Q: How does the starting design, a 65-residue minibinder, sit on its target, Hypoxic response protein 1 from Eubacteriales?

Target: MKIKDIMTRQVASLNAEDNVERAAELMREYNVGSIPICDGEKVIGIITDRDIVLRSVVDGENCKLQKARDIMTSNPVCGTTDMDVDEVARLMSERQIRRLPIVENGKLVGIVSLGDIAVEPTIKDEAGEALSDISEPSIPSF

Starting binder: SLSEARKREIRKILYLLALRSTPEEKARIMEELDWDSMPEDKREIFREIFVGEIDEEEARRVLSQ

Co-folded model of the target and the binder:
Amino acid sequence: MKIKDIMTRQVASLNAEDNVERAAELMREYNVGSIPICDGEKVIGIITDRDIVLRSVVDGENCKLQKARDIMTSNPVCGTTDMDVDEVARLMSERQIRRLPIVENGKLVGIVSLGDIAVEPTIKDEAGEALSDISEPSIPSF
Amino acid sequence: SLSEARKREIRKILYLLALRSTPEEKARIMEELDWDSMPEDKREIFREIFVGEIDEEEARRVLSQ
Repeated sequence: MKIKDIMTRQVASLNAEDNVERAAELMREYNVGSIPICDGEKVIGIITDRDIVLRSVVDGENCKLQKARDIMTSNPVCGTTDMDVDEVARLMSERQIRRLPIVENGKLVGIVSLGDIAVEPTIKDEAGEALSDISEPSIPSF
Repeated sequence: SLSEARKREIRKILYLLALRSTPEEKARIMEELDWDSMPEDKREIFREIFVGEIDEEEARRVLSQ
């Protein structure tokens, strides 16, 4: 099974010059923890809710509104449309990624989450291993 | 100290993130904060919004601005 068969094709994304507030708005609207940052169709970065809190809110300047470019992670890890789902699951586990942009010729064409992989019946055992590796935080229970 | 524009931006951002975050997601971020070195005006905003139960009525008020 190829990742292009299960990926989400309508991807919420932003431009590097968009305000960080806009990223938080999209995260809430689409219920996601990360937003790809693009220049045209090309993926140039990714911004996470963690990045916003640590780099914009905590470390950001007191008087200047923040841009996505200022806090994004440049050159993000991406998958390609021809990867098998199990290859994607291994990549996400190895790199500790919960949402992976999928590209074709450097252009953003989709996004996949661990939840998308976990619900596929034919790969449930492989997705279970990837979810276990990523979902085992070192923080205390509540 | 934070400008008024930055205060409004930070409050809106934190409400947007807090409304969709699970307790586990919030805890993961909170572990990385250097709370004691954070300026008091930022700590107050974090304490109001990101720590504990979210005030959904206030969130709706802030997000509708």

A: The structures and binding effects described here are all computed, not measured. The binder's first helix lays I10, I13, L14, L16 and L17 across target E21, A24, E25, R28, D49, I52 and V57, while binder R20 forms a salt bridge with target D49 and hydrogen bonds with N31 and V32. The binder's second and third helices cover target R50, V53, L54, V57 and V58, and its N-terminal end meets the target loop around N62. This design is the first template, the best so far, against which mutations are judged.

Q: Is L17R/P23I predicted to be a gain-of-affinity change?

A: No, predicted affinity falls sharply, and no reliable pose emerges. Binder L17 sits against target A24, D49 and I52, where a long, charged arginine may be hard to bury. P23, in the second helix, has no steady contact, but its mutation could also contribute.

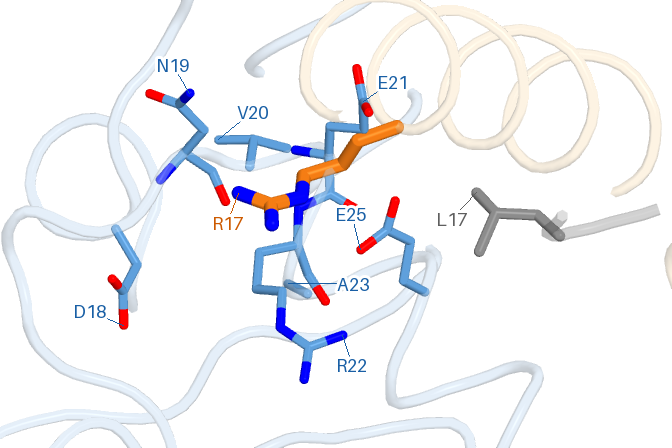
L17R laid onto the template's pose near target V20, E21 and E25, with the old side chain gray, the new one orange and target residues blue. These views use one predicted model apiece and draw its polar contacts as dashes; the text counts only contacts that most of the models share.

Q: Does R6F/R28D/E31F strengthen or weaken the modelled complex?

A: It weakens it greatly, leaving the binder's placement uncertain. Binder R6 donates hydrogen bonds to the backbone of target S56 and E61, which phenylalanine cannot do. Binder R28 lies near the like-charged target R98, and E31 touches target I139; any relief from reversing the charge is not enough.

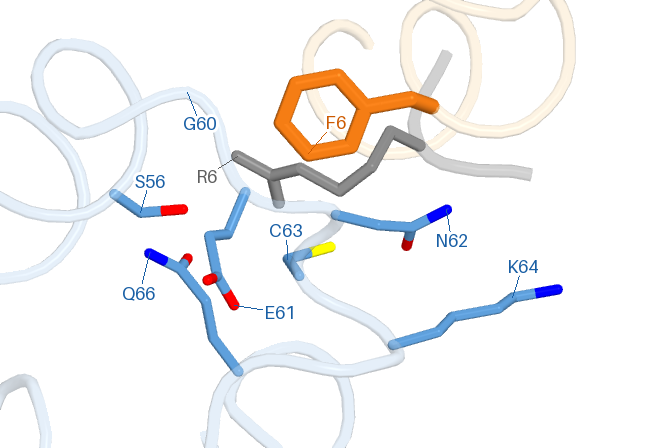
R6F beside target S56, E61, N62 and C63.

Q: What is your best estimate of how L19F/E32D/F46N affects binding?

A: It weakens substantially, by this estimate, with no dependable pose. In the template, L19 touches target R28, E32 pairs with target R50, and F46 covers target V53, V57 and V58. Polar asparagine probably suits those valines poorly, and the shorter aspartate may not reach R50.

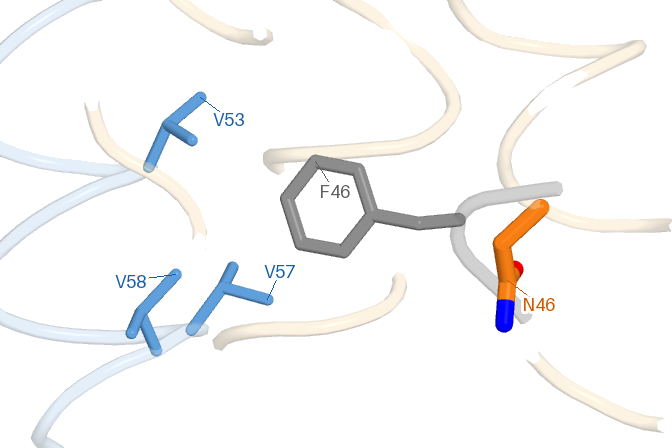
F46N laid onto the template's pose by target V53, V57 and V58.

Q: Does I13L/L16R raise predicted affinity?

A: No, it lowers it considerably. Binder position 13 moves from target E21 and A24 to D49, I52 and V53. Position 16 leaves target A24, E25 and R28 to hydrogen bond with M27, N31 and V32. The whole binder shifts and loses N-terminal contacts with target N62, which the new bonds apparently cannot offset.

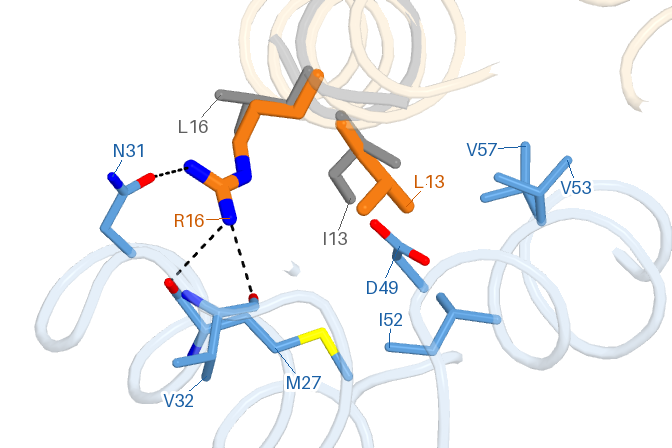
I13L/L16R, with the old binder laid onto the new pose, near target M27, N31, V32, D49 and I52.

Q: Is the complex expected to be stronger or weaker with L14P/I29P?

A: Far weaker, and the prediction settles on no pose. Binder L14 rests on target V57, and I29 on target D49, R50 and V53. Proline lacks the backbone hydrogen a helix needs, so these mutations probably distort both contacting helices.

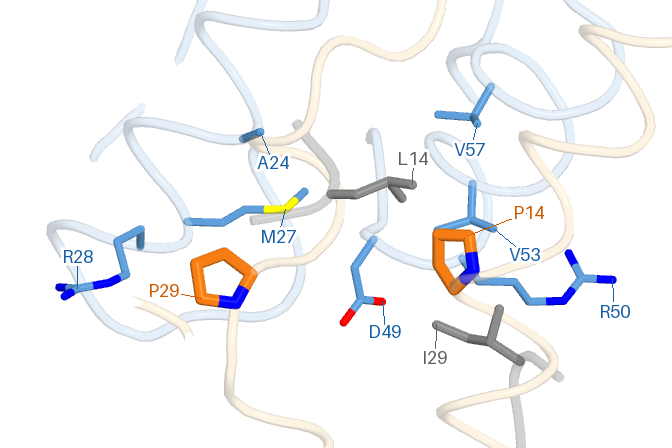
L14P/I29P laid onto the template's pose near target D49, R50, V53 and V57.

Q: Would you estimate that R28K/K42A strengthens, weakens or preserves binding?

A: Weakens it markedly, by this estimate. Binder K42 hydrogen bonds to the backbone of target V57, V58 and G60, whereas alanine only grazes V57. Binder K28 has no steady contact, so the proximity to target R98 goes, but the pose shifts and N-terminal bonds to target E61 and N62 break. Either mutation could be responsible.

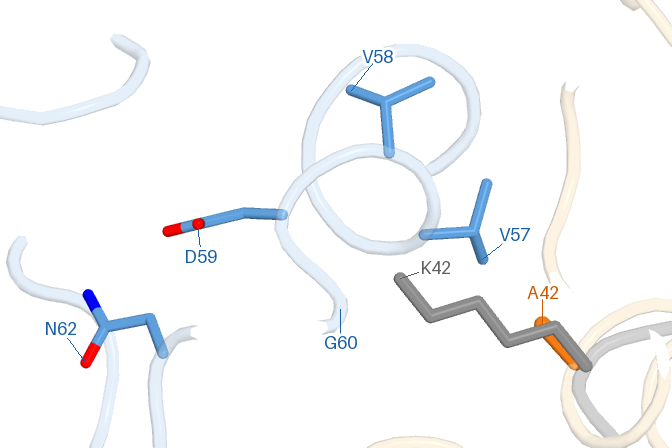
K42A beside target V57, V58 and G60.

Q: Does L2I/P23I/A27E bring a predicted gain in affinity?

A: No, a large predicted loss. Binder position 2 loosens its contact with target N62, and positions 23 and 27 have no steady contact before or after. Binder R20 loses target N31, perhaps indirectly, but these small changes hardly explain the size of the drop.

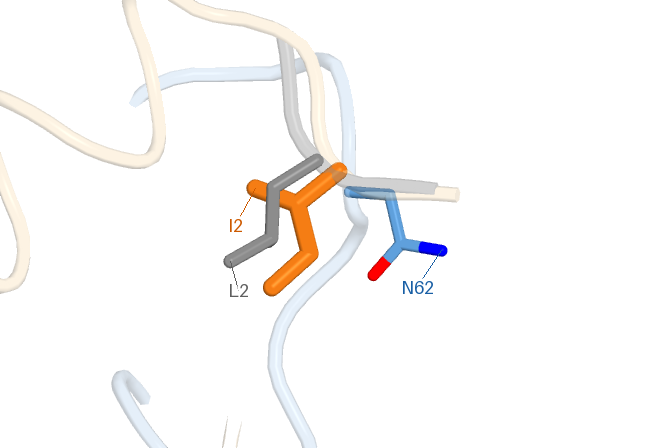
L2I beside target N62.

Q: Does I13S/E31R tighten or loosen the modelled complex?

A: It loosens it severely, and no credible pose remains. Small, polar serine probably cannot replace the nonpolar surface that I13 sets against target E21 and A24. The charge reversal at binder 31, which touches target I139 in the template, may add to the cost.

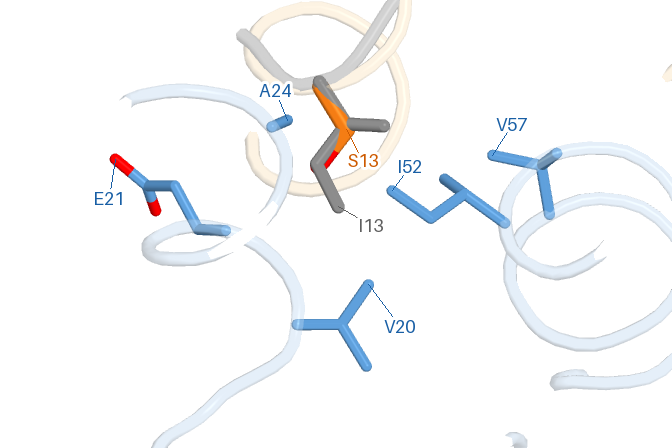
I13S among target V20, E21, A24, I52 and V57.

Q: What is your estimate for binding with I13V/L63I?

A: It strengthens, by this estimate, and this design becomes the template. Valine keeps isoleucine's branched, nonpolar shape with one carbon fewer, touching target E21 but no longer A24. Binder 63, previously without steady contact, now brushes target R28. Binder E9 is no longer close to the like-charged target E21, which may help, though binder R60 approaches target R28 and two hydrogen bonds to the target loop go. The contacts give no clear cause.

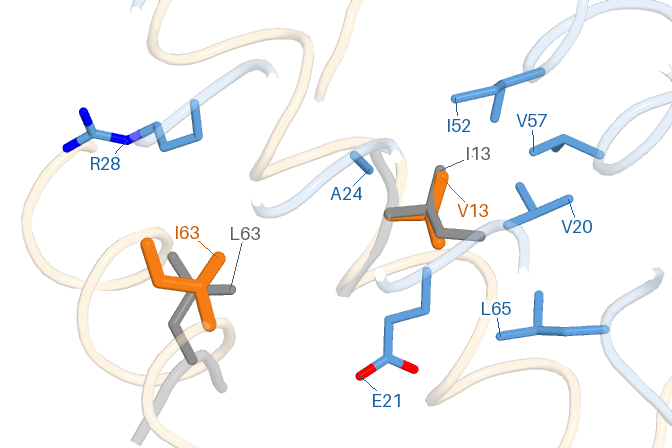
I13V/L63I near target E21, A24 and R28.

Q: Is E9Q/K42E/F46L a gain-of-affinity change in the prediction?

A: No, predicted affinity is about unchanged, so the template stays. Binder 9 loses target L65, position 42 gives up its hydrogen bonds to target V57 and V58, and L46 only skims the valines that F46 covers. Binder M38 and F50 pick up target V58 and V53, and R6 bonds to target N62, possibly compensating.

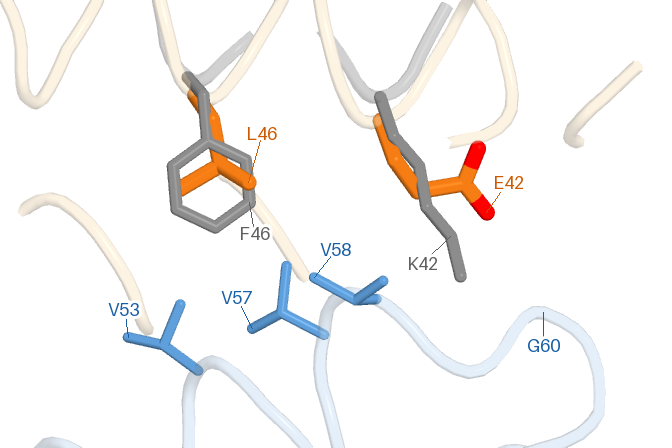
K42E/F46L, with the old binder laid onto the new pose, by target V53, V57, V58 and G60.

Q: Does L16K/L19G strengthen or weaken the predicted complex?

A: It weakens it greatly. Binder K16 keeps leucine's contacts and adds a salt bridge with target E21, but binder K12 loses its bridge to target E25, and R20 its hydrogen bond to target N31. Glycine at 19 gives up target R28 and may destabilize the first helix.

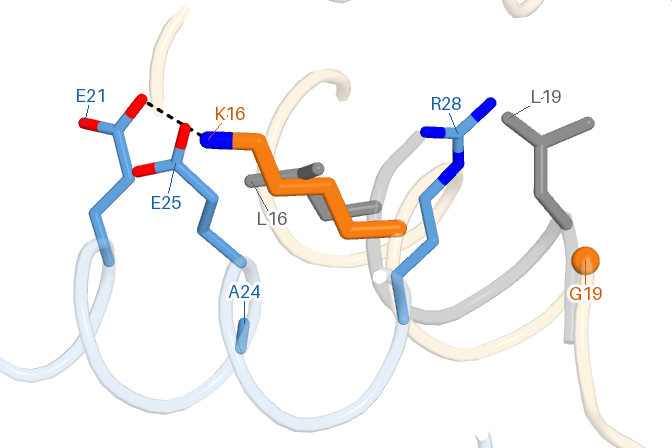
L16K/L19G beside target E21, A24, E25 and R28.

Q: Could you estimate what E9S/E31A/K42L does to binding?

A: It strengthens it, by this estimate, and all three mutations join the template. Where E9 touches target L65, the short serine hydrogen bonds to target N62 and the backbone of C63. L42 trades lysine's backbone hydrogen bonds for nonpolar contact with target V57 and V58. Binder 31 has no steady contact either way. Binder V13 also gains target A24 and C63, suggesting a closer fit, though no single mutation can take the credit.

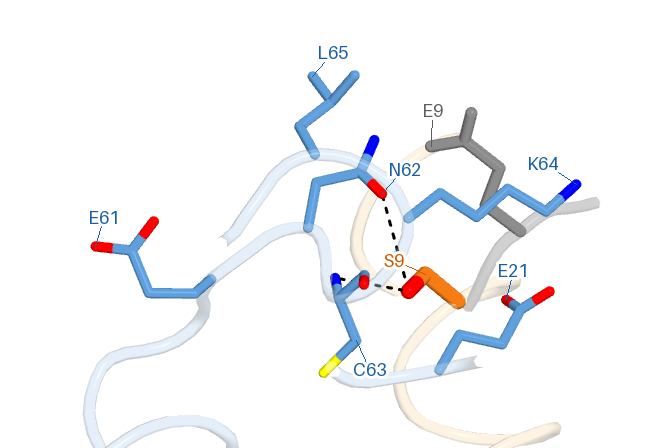
E9S beside target E21, N62, C63 and L65.

Q: Is V13A/L14F expected to increase affinity?

A: No, expected affinity drops steeply, with no trustworthy pose. Alanine may be too small to fill V13's place against target E21, A24 and C63, while a rigid phenylalanine ring may crowd target V57, where L14 rests.

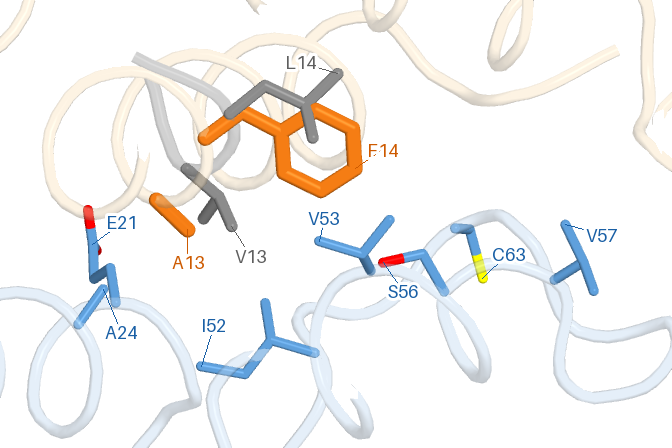
V13A/L14F near target E21, A24, V57 and C63.

Q: Does A5Y/L14M make the modelled complex stronger or weaker?

A: Neither, and the template is retained. Methionine, nonpolar and flexible, keeps leucine's contact with target V57, although binder I10 loses its own. Binder A5 only grazes target N62, and tyrosine finds no steady partner.

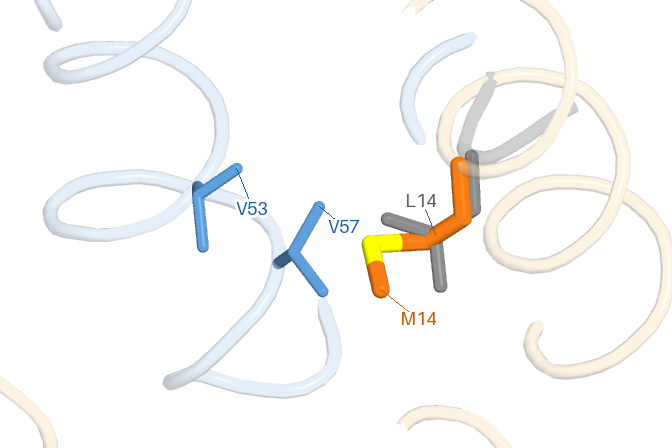
L14M beside target V53 and V57.

Q: By your estimate, does S9R/L17Y/R28K strengthen, weaken or preserve binding?

A: It weakens it considerably, by this estimate. Arginine at binder 9 loses serine's hydrogen bonds to target N62 and C63. Tyrosine at 17 leaves target A24 and I52 for R50 and V53, keeping D49, and the pose shifts, perhaps because the ring overfills leucine's site. Binder 28 merely swaps one positive neighbor, target R98, for another, target R50.

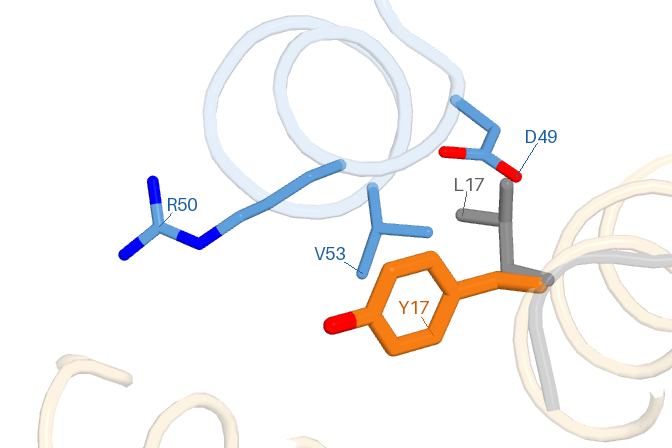
L17Y, with the old binder laid onto the new pose, by target D49, R50 and V53.

Q: Does R20W/R28V/L42F improve predicted affinity?

A: No, it reduces it drastically, and the pose becomes uncertain. Tryptophan cannot reproduce binder R20's salt bridge with target D49 and is unlikely to keep both its bonds to N31 and V32. Removing the binder's charge near target R98 and enlarging L42 beside target V57 and V58 have no separable effect here.

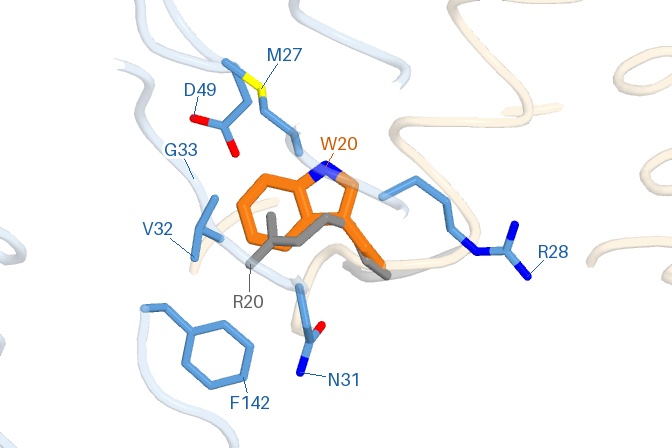
R20W near target M27, N31, V32 and D49.

Q: Is A5G/L16Y/M38K predicted to strengthen or weaken the complex?

A: To weaken it, so the template stands. Binder Y16 still touches target A24, E25 and R28, but K12 loses its salt bridge with target E25. Lysine at 38 scarcely reaches target V58, where methionine rests, and L42 loses target V57. Glycine at 5 drops a faint contact with target N62 and may loosen the helix.

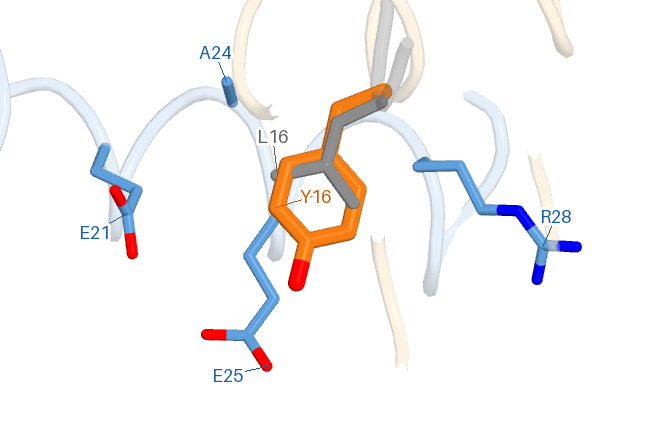
L16Y beside target E21, A24, E25 and R28.

Q: Which design is best overall?

A: The one carrying E9S/I13V/E31A/K42L/L63I, which has a confidently modelled interface and is predicted to bind far better than the start.

Final binder: SLSEARKRSIRKVLYLLALRSTPEEKARIMAELDWDSMPEDLREIFREIFVGEIDEEEARRVISQ

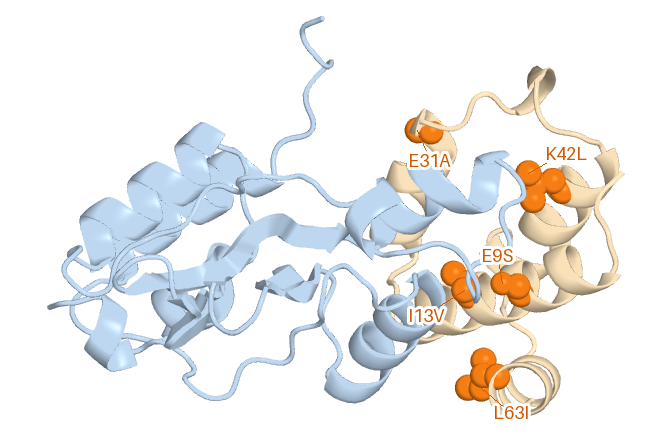
The final complex, with the target pale blue, the binder pale orange and side chains that differ from the start as orange spheres.

Q: What does this target want from a binder?

A: The predictions favor a nonpolar face on the first helix: valine at 13 against target E21 and A24, leucine or methionine at 14 against V57, leucine at 16 along A24, E25 and R28, and leucine at 17 against A24 and I52. Binder I29, M38, L42 and F46 extend that face over target V53, V57 and V58, though a design with leucine at 46 and glutamate at 42 holds level.

Around it, they favor R20 for target D49, N31 and V32, K12 for target E21 and E25, E32 for target R50, and R6 with a small serine at 9 for the target's G60 to C63 loop.

They disfavor proline or glycine within the contacting helices, alanine or serine at 13, charged or aromatic side chains at 16 and 17, and replacing R20. Since every design combines mutations, these preferences for individual positions remain inferences.